The target is the iron transporter FeoC: MIISELKEYIQQHQGVSRDELARHFALSEDGVEAMLGIWIRKGKLSQTIELDKRRNIRKIRYHWNEPDQIPLTIIQ

The starting nanobody, numbered sequentially along its chain: QVQLQESGGGLVQAGGSLRLSCAASGQTFRIYEMGWFRQAPGKEREFVALISRSDGTTYYADSVQGRFTISRDNAETTVYLQMNSLKPEDTAVYYCAALGPIFGDPLIATVYWGQGTQVTVSS

Predicted complex (target, then binder):
Amino acid sequence: MIISELKEYIQQHQGVSRDELARHFALSEDGVEAMLGIWIRKGKLSQTIELDKRRNIRKIRYHWNEPDQIPLTIIQ
Amino acid sequence: QVQLQESGGGLVQAGGSLRLSCAASGQTFRIYEMGWFRQAPGKEREFVALISRSDGTTYYADSVQGRFTISRDNAETTVYLQMNSLKPEDTAVYYCAALGPIFGDPLIATVYWGQGTQVTVSS
């Protein structure tokens, strides 16, 4: 399934950008985000944004969270 | 789990007002910077407003400065966006956002989004 292929690709390419995923799988960027939503809601996947000085989004990246690890969103 | 639920969107005439709400978990409210972004059809999601968790400092996009006000209610774990003097150009889906620690150059943050609430401003 395409969702499983997205998972495997992200696991092999931690920090991969949304635009690279879209190009690799021939999806729109919004389509990539929609498909990954379930894993983000479950805490299996983290999304990061790179912001410019005005807080506009310049890049969106994904990170697969390892089992039993603290998600990237909680940094000590 | 970070869970964000927006409400308060709708149809409004130009010059009107709406108040958006975003309910979050208490742990989310303590950990993350809360804010709003918006996305019109065919356009990239753009920054609207952010409120710092530490001192309550607010930040606004130039296009909304003076018209929109972000605020937070820690007891209700809710962030609000008061939108006044609405223009047709404000028509978009508005997303609540929770941003993790912002650091680096460029600035990098982990982000969680709500599902969005539609705001439509008619002429």

No experiments stand behind what follows; structures and binding outcomes alike are predictions.

## Positions 102 and 110

Replacing the nanobody's Ile102 with Val and Thr110 with Gln, both in CDR3, left the modelled complex about as stable as before. Thr110 had only grazed the target, whereas the longer Gln hydrogen-bonded to FeoC's Ser46 and Thr73. Val102 made faint contact. Lost packing at the nanobody's Pro106 and Leu107 may have offset the gains, and the starting design stayed.

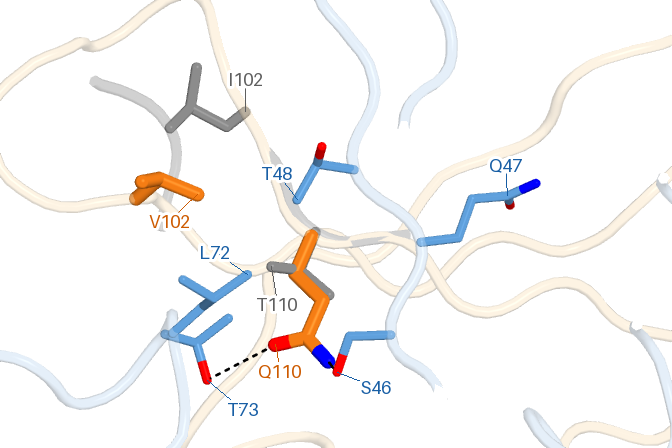
Thr110 to Gln and Ile102 to Val near FeoC's Ser46, Thr48 and Thr73, with old side chains gray, new ones orange and target residues blue. Dashes in these pictures mark polar contacts in a single prediction; some don't hold up in repeat predictions, and the text doesn't count them.

## Positions 32 and 111

With Tyr32 to Asp in CDR1 and Val111 to Ile in CDR3, predicted affinity was roughly preserved. Neither residue at 32 held a steady contact. Ile, branched next to the backbone like Val, kept the backbone hydrogen bond to the target's Gln47 and still rested against its Gln47 and Ile49. Neither replacement was kept.

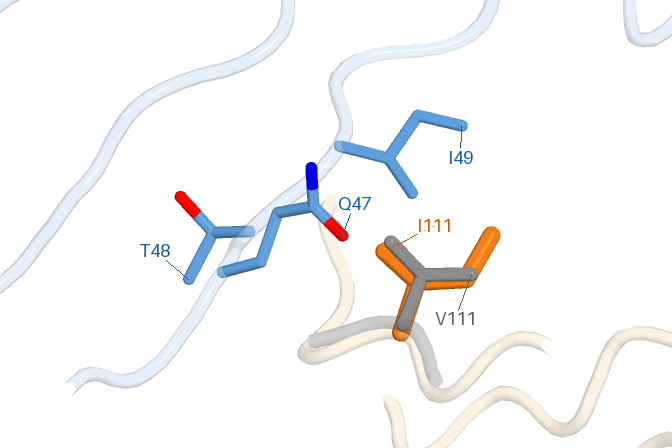
Val111 to Ile beside FeoC's Gln47, Thr48 and Ile49.

## Positions 32, 50 and 112

For Tyr32 to His, Leu50 to Tyr in CDR2 and Tyr112 to Ala in CDR3, the predicted call was sharply reduced binding. The mutant had no reliable placement on the target. Neither original tyrosine had made steady contact and Leu50 had only brushed FeoC's Arg55, so the contacts did not explain the loss.

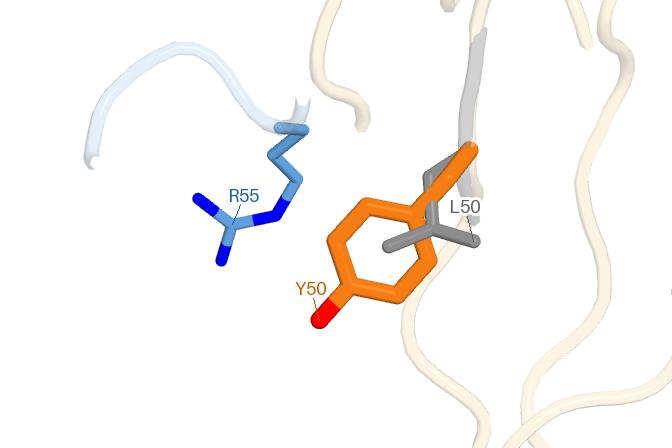
Leu50 to Tyr, overlaid on the earlier pose, near FeoC's Arg55.

## Positions 107 and 108

Leu107 to Phe with Ile108 to Thr, both in CDR3, appeared inconsequential for predicted binding. Phe lost leucine's side-chain contact with the target's Leu51 but kept the backbone hydrogen bond to it, which may matter more. Thr108, like Ile, only skimmed FeoC's Thr48, Ile49 and Glu50.

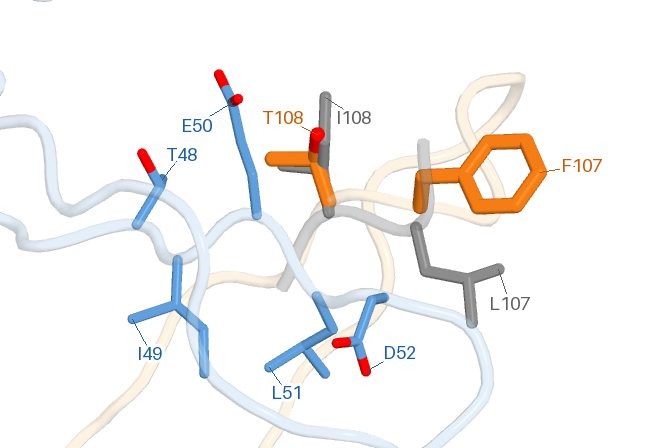
Leu107 to Phe and Ile108 to Thr along FeoC's Thr48 to Asp52.

## Positions 99, 106 and 111

The CDR3 mutant combining Leu99 to Phe, Pro106 to Met and Val111 to Ala was predicted to lose much of its affinity. Phe99 pressed more firmly on the target's Ile49, but Met106 gave up proline's contact with its Glu50. Ala111 kept the backbone bond to FeoC's Gln47 but no longer packed against that residue, so lost side-chain bulk plausibly contributed.

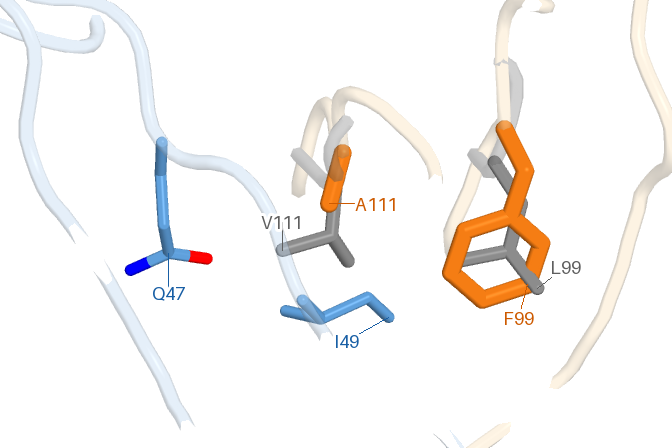
Val111 to Ala and Leu99 to Phe beside FeoC's Gln47 and Ile49.

## Positions 59, 106 and 110

Together, Tyr59 to Leu in CDR2, Pro106 to Tyr and Thr110 to Tyr left the computed complex essentially unchanged in stability. Leu59 settled against the target's Arg55, and the broad Tyr110 ring covered its Ser46, Thr48 and Pro71. Meanwhile, position 106 lost touch with FeoC's Glu50 and the nanobody's Leu107 loosened, suggesting an even trade.

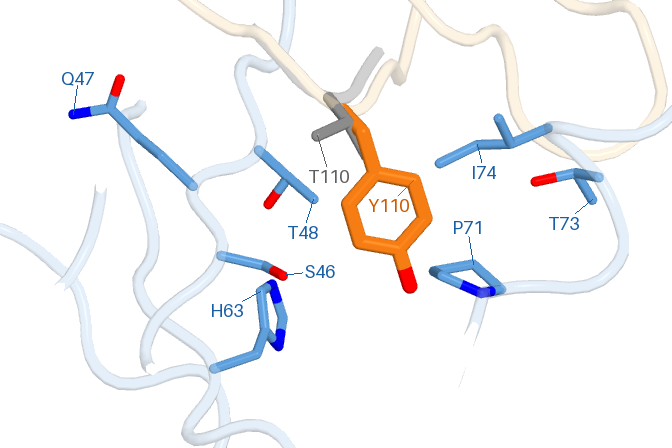
Thr110 to Tyr among FeoC's Ser46, Thr48, Pro71 and Thr73.

## Positions 111 and 112

Where Val111 became Asn and Tyr112 became Leu, predicted affinity fell steeply, and no credible complex emerged. Val111 had nestled against the target's Gln47 and Ile49. A polar amide probably suits that partly greasy spot poorly, although losing the ring at 112 could also have been responsible.

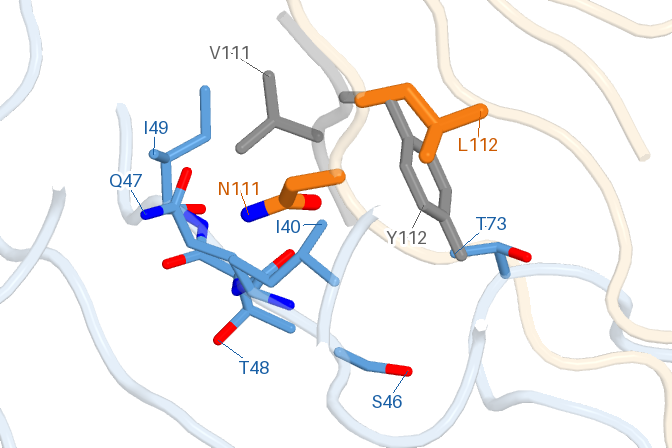
Val111 to Asn and Tyr112 to Leu, overlaid on the earlier pose, near FeoC's Ile40, Gln47 and Ile49.

## Positions 106 and 112

Pro106 to Leu with Tyr112 to Trp drew a prediction of reduced binding. The larger Trp reached the target's Ile40, which Tyr had not steadily touched. However, Leu106 lost the contact with FeoC's Glu50, and the neighboring Leu107 slipped off FeoC's Leu51. Similar losses had been tolerated before, so they were at most a partial explanation.

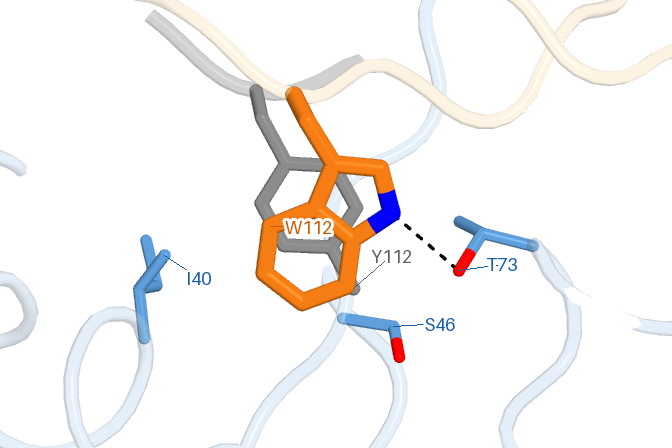
Tyr112 to Trp near FeoC's Ile40, Ser46 and Thr73.

## Positions 99, 109 and 112

Leu99 to Glu, Ala109 to Pro and Tyr112 to Val appeared highly detrimental to predicted binding, leaving no trustworthy pose. Ala109 had bonded backbone to backbone with the target's Ile49. Proline lacks an amide hydrogen and tends to disrupt such strand pairing, while Glu99 would put a charge near the same hydrophobic residue. Any of the replacements could have contributed.

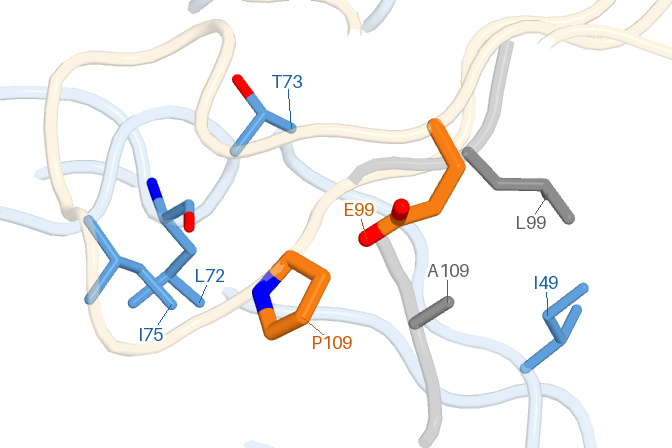
Ala109 to Pro and Leu99 to Glu, overlaid on the earlier pose, near FeoC's Ile49, Leu72 and Thr73.

## Positions 110 and 111

The mutant with Thr110 to His and Val111 to Leu was expected to lose affinity heavily, and could not be placed with confidence. Thr110 had touched the target only lightly, but Val111 sat directly on its strand at Gln47 and Ile49. Leu branches farther out than Val or Ile and may fit less well, though His110 could share the blame.

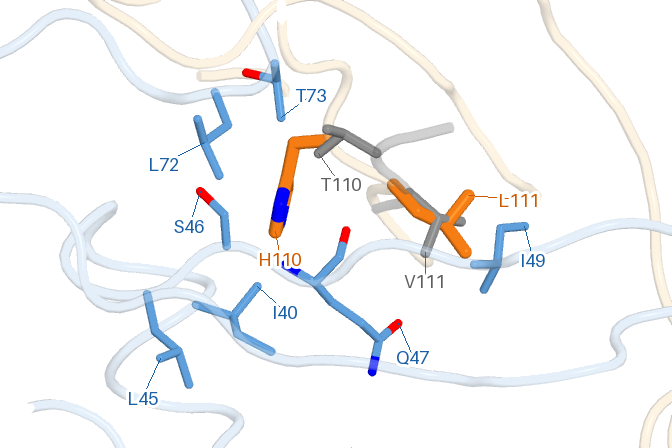
Val111 to Leu and Thr110 to His, overlaid on the earlier pose, near FeoC's Ser46, Gln47 and Ile49.

## Positions 100 and 110

Gly100 to Leu with Thr110 to Glu stabilized the modelled complex. Glycine had offered no steady contact, whereas Leu100 lay against the target's Thr73. Glu110 reached Thr73 too and hydrogen-bonded to FeoC's Ser46, whose hydroxyl is a natural partner for a carboxylate. Gln110 had reached the same residues without a net gain, so Glu alone could not be credited. Both replacements were carried forward in the best design so far.

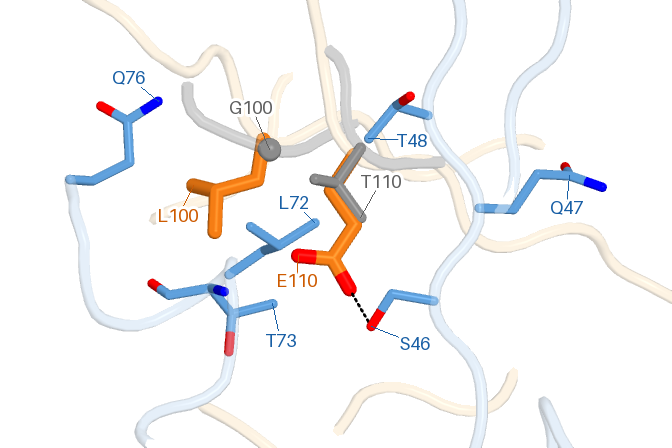
Thr110 to Glu and Gly100 to Leu near FeoC's Ser46, Thr48 and Thr73.

## Positions 101, 111 and 112

On this new background, Pro101 to Leu, Val111 to Phe and Tyr112 to Ile greatly lowered predicted affinity, and the binding mode became uncertain. Pro101 had made a hydrogen bond through its backbone to the target's Gln76. Removing proline may have relaxed the loop, and Phe may have crowded FeoC's Gln47 and Ile49. Once again, the ring at 112 was gone too.

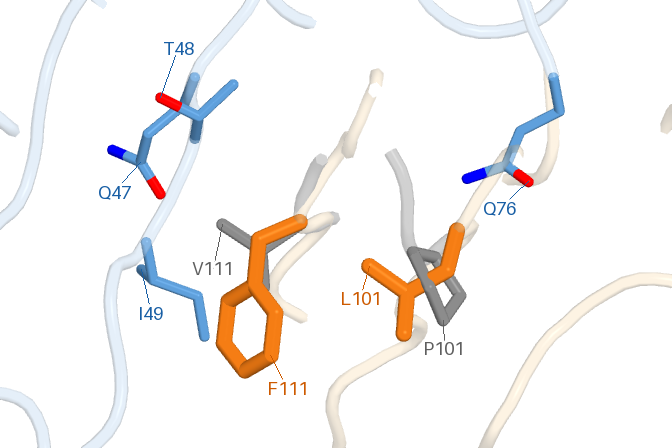
Val111 to Phe and Pro101 to Leu, overlaid on the earlier pose, near FeoC's Gln47, Ile49 and Gln76.

## Positions 110 and 111 again

For Glu110 to His with Val111 to Met, the prediction was weaker binding. Flexible Met kept the backbone pairing and stretched to the target's Ile60. But His110 leaned on FeoC's Thr48 and Leu72 instead of bonding to its Ser46, and the nanobody's Trp113 lost its hydrogen bond to FeoC's Gln47. The extra packing apparently did not repay those polar losses.

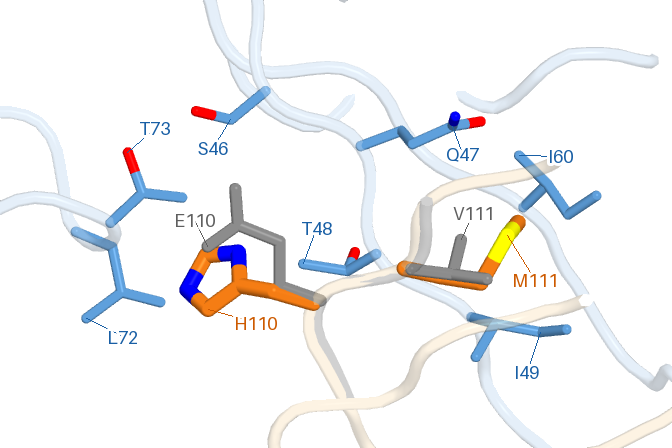
Val111 to Met and Glu110 to His near FeoC's Ser46, Gln47, Thr48, Ile60 and Leu72.

## Positions 50 and 107

Leu50 to Tyr with Leu107 to Asn appeared neutral for predicted binding. Tyr50 made fuller contact with the target's Arg55, so this replacement was tolerable here, unlike the earlier trio containing it. Asn107 shed leucine's contacts with FeoC's Leu51, Asp52, Lys53 and Arg55 but kept the backbone bond to Leu51. The best design so far stood.

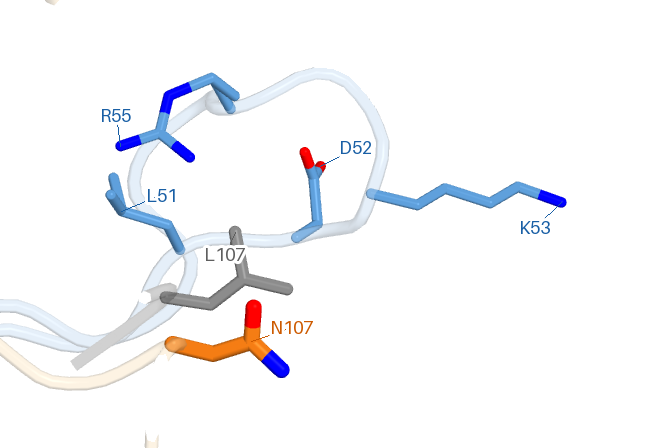
Leu107 to Asn beside FeoC's Leu51, Asp52, Lys53 and Arg55.

## Positions 50 and 99

The mutant carrying Leu50 to Met and Leu99 to Asn was predicted to give up much of its affinity, with no dependable pose. Leu50 had been marginal, whereas Leu99 now sat snugly on the target's Ile49. As with Glu earlier, a polar group at 99 was a plausible but unproven cause.

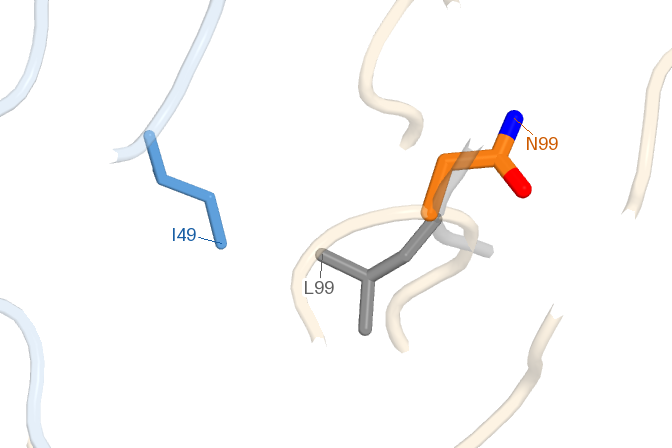
Leu99 to Asn, overlaid on the earlier pose, beside FeoC's Ile49.

## Positions 32, 102 and 103

Tyr32 to Arg, Ile102 to Val and Phe103 to Gly made the computed complex more stable. Positions 32 and 103 had no steady target contact before or after. Val102 exchanged contact with FeoC's Gln76 for a light touch on its Thr48, and the nanobody's Leu100 left FeoC's Thr73. The contacts did not explain the gain, though glycine may have eased the loop's shape. All three replacements joined the best design so far.

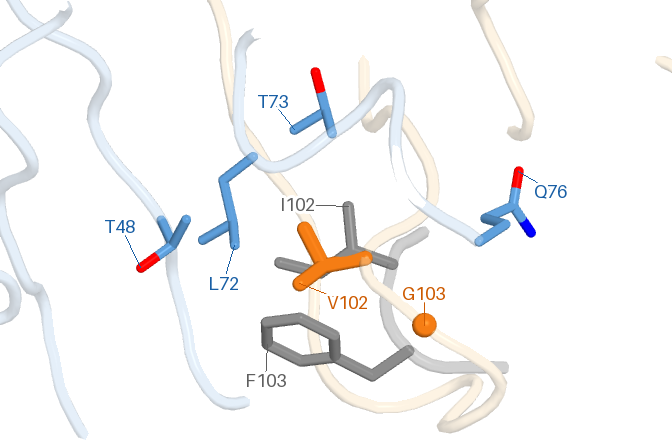
Ile102 to Val and Phe103 to Gly near FeoC's Thr48, Leu72, Thr73 and Gln76.

## Positions 50, 103 and 110

With Leu50 to Trp, Gly103 to Leu and Glu110 to Asp, modelled affinity dropped sharply and the nanobody bound in a different pose. Position 50 left the target's Arg55 for its Met1, Ile3 and Met35, while Asp110 bonded to its Ser28 instead of Ser46. Leu103 made no steady contact. Trp may have been too bulky, or Asp too short, for the previous arrangement.

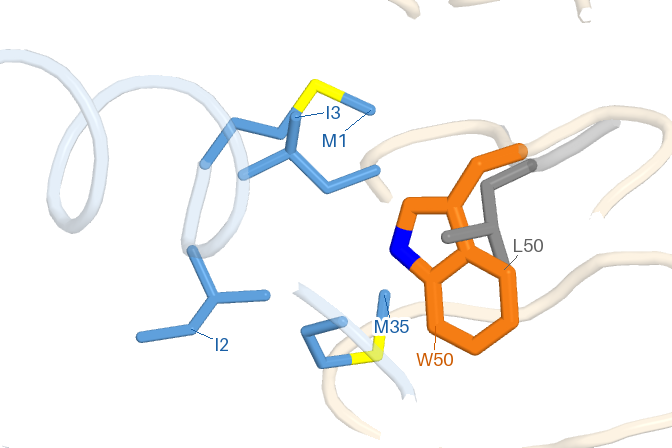
Leu50 to Trp near FeoC's Met1, Ile3 and Met35, with the earlier binder overlaid on the mutant's pose.

## Positions 107 and 111

The computed verdict on Leu107 to Tyr with Val111 to Asn was far weaker binding, without a convincing complex. Both original residues had paired with the target's backbone, at Leu51 and Gln47 respectively. Since 107 had accepted Phe and Asn, and Asn111 had already accompanied a steep loss, 111 was the likelier cause.

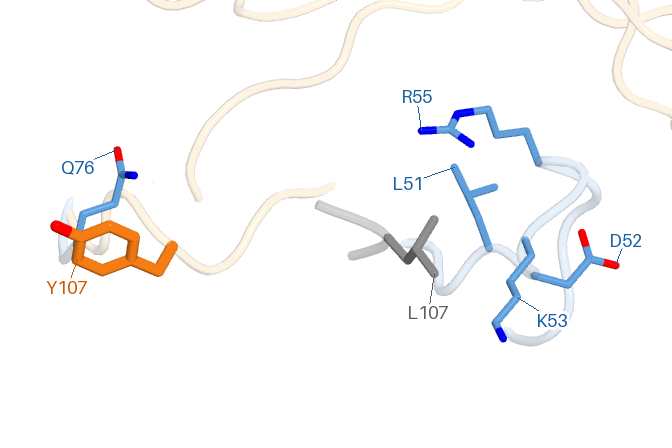
Leu107 to Tyr, overlaid on the earlier pose, near FeoC's Leu51, Asp52 and Lys53.

## Positions 30, 102 and 108

Arg30 to Tyr in CDR1, Val102 to Ile and Ile108 to Thr appeared to make little difference to predicted binding. Tyr30 gained contact with the target's Thr73 and Ile102 sat more firmly on its Thr48, while position 108 stayed peripheral. The nanobody's Leu99 lost contact with FeoC's Ile49, perhaps offsetting those gains. None of these replacements was kept.

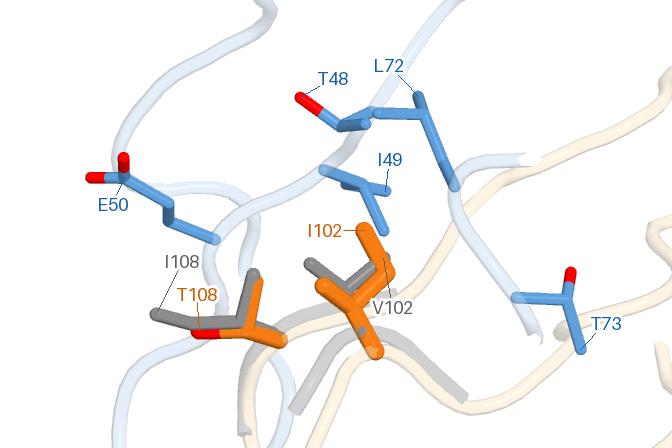
Val102 to Ile and Ile108 to Thr near FeoC's Thr48, Ile49 and Glu50.

## What the predictions favor

The best design overall combined Tyr32 to Arg, Gly100 to Leu, Ile102 to Val, Phe103 to Gly and Thr110 to Glu. It was predicted to bind far better than the start, with a confidently modelled interface.

Its sequence: QVQLQESGGGLVQAGGSLRLSCAASGQTFRIREMGWFRQAPGKEREFVALISRSDGTTYYADSVQGRFTISRDNAETTVYLQMNSLKPEDTAVYYCAALLPVGGDPLIAEVYWGQGTQVTVSS

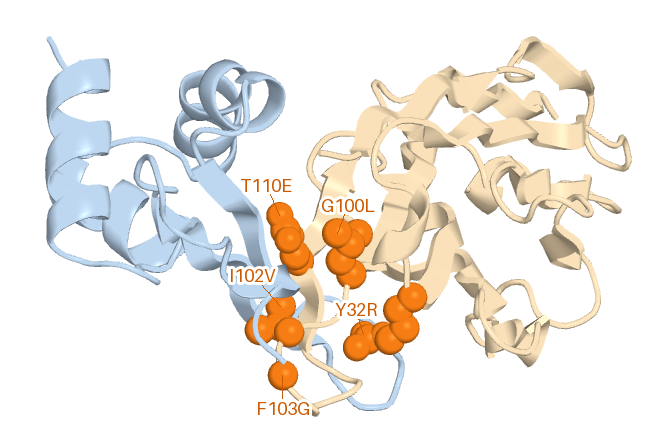
The final complex, with FeoC pale blue, the nanobody pale orange and side chains that differ from the start as orange spheres.

The predictions favor a CDR3 that lies along FeoC's strand, with nanobody positions 107, 109 and 111 bonding to the backbone of the target's Leu51, Ile49 and Gln47. Position 111 seems to want Val or Ile, and 99 a hydrophobic side chain against FeoC's Ile49. At 110, Glu reaching the target's Ser46 featured in the best design, though Gln and Tyr were tolerated. The side chains at 107 and 108 were more forgiving.

Around that core, the models favor large nonpolar or aromatic residues. The nanobody's Phe37 and Trp113 met FeoC's Ile57, with Trp113 also bonding to its Gln47, while Phe47, Leu50 and Tyr59 gathered around FeoC's Arg55.

The predictions argue against proline at 109, polar residues at 99 or 111, and replacing Tyr112, which fared worse every time despite its lack of steady target contact. Every mutant combined replacements, so these preferences remain inferences.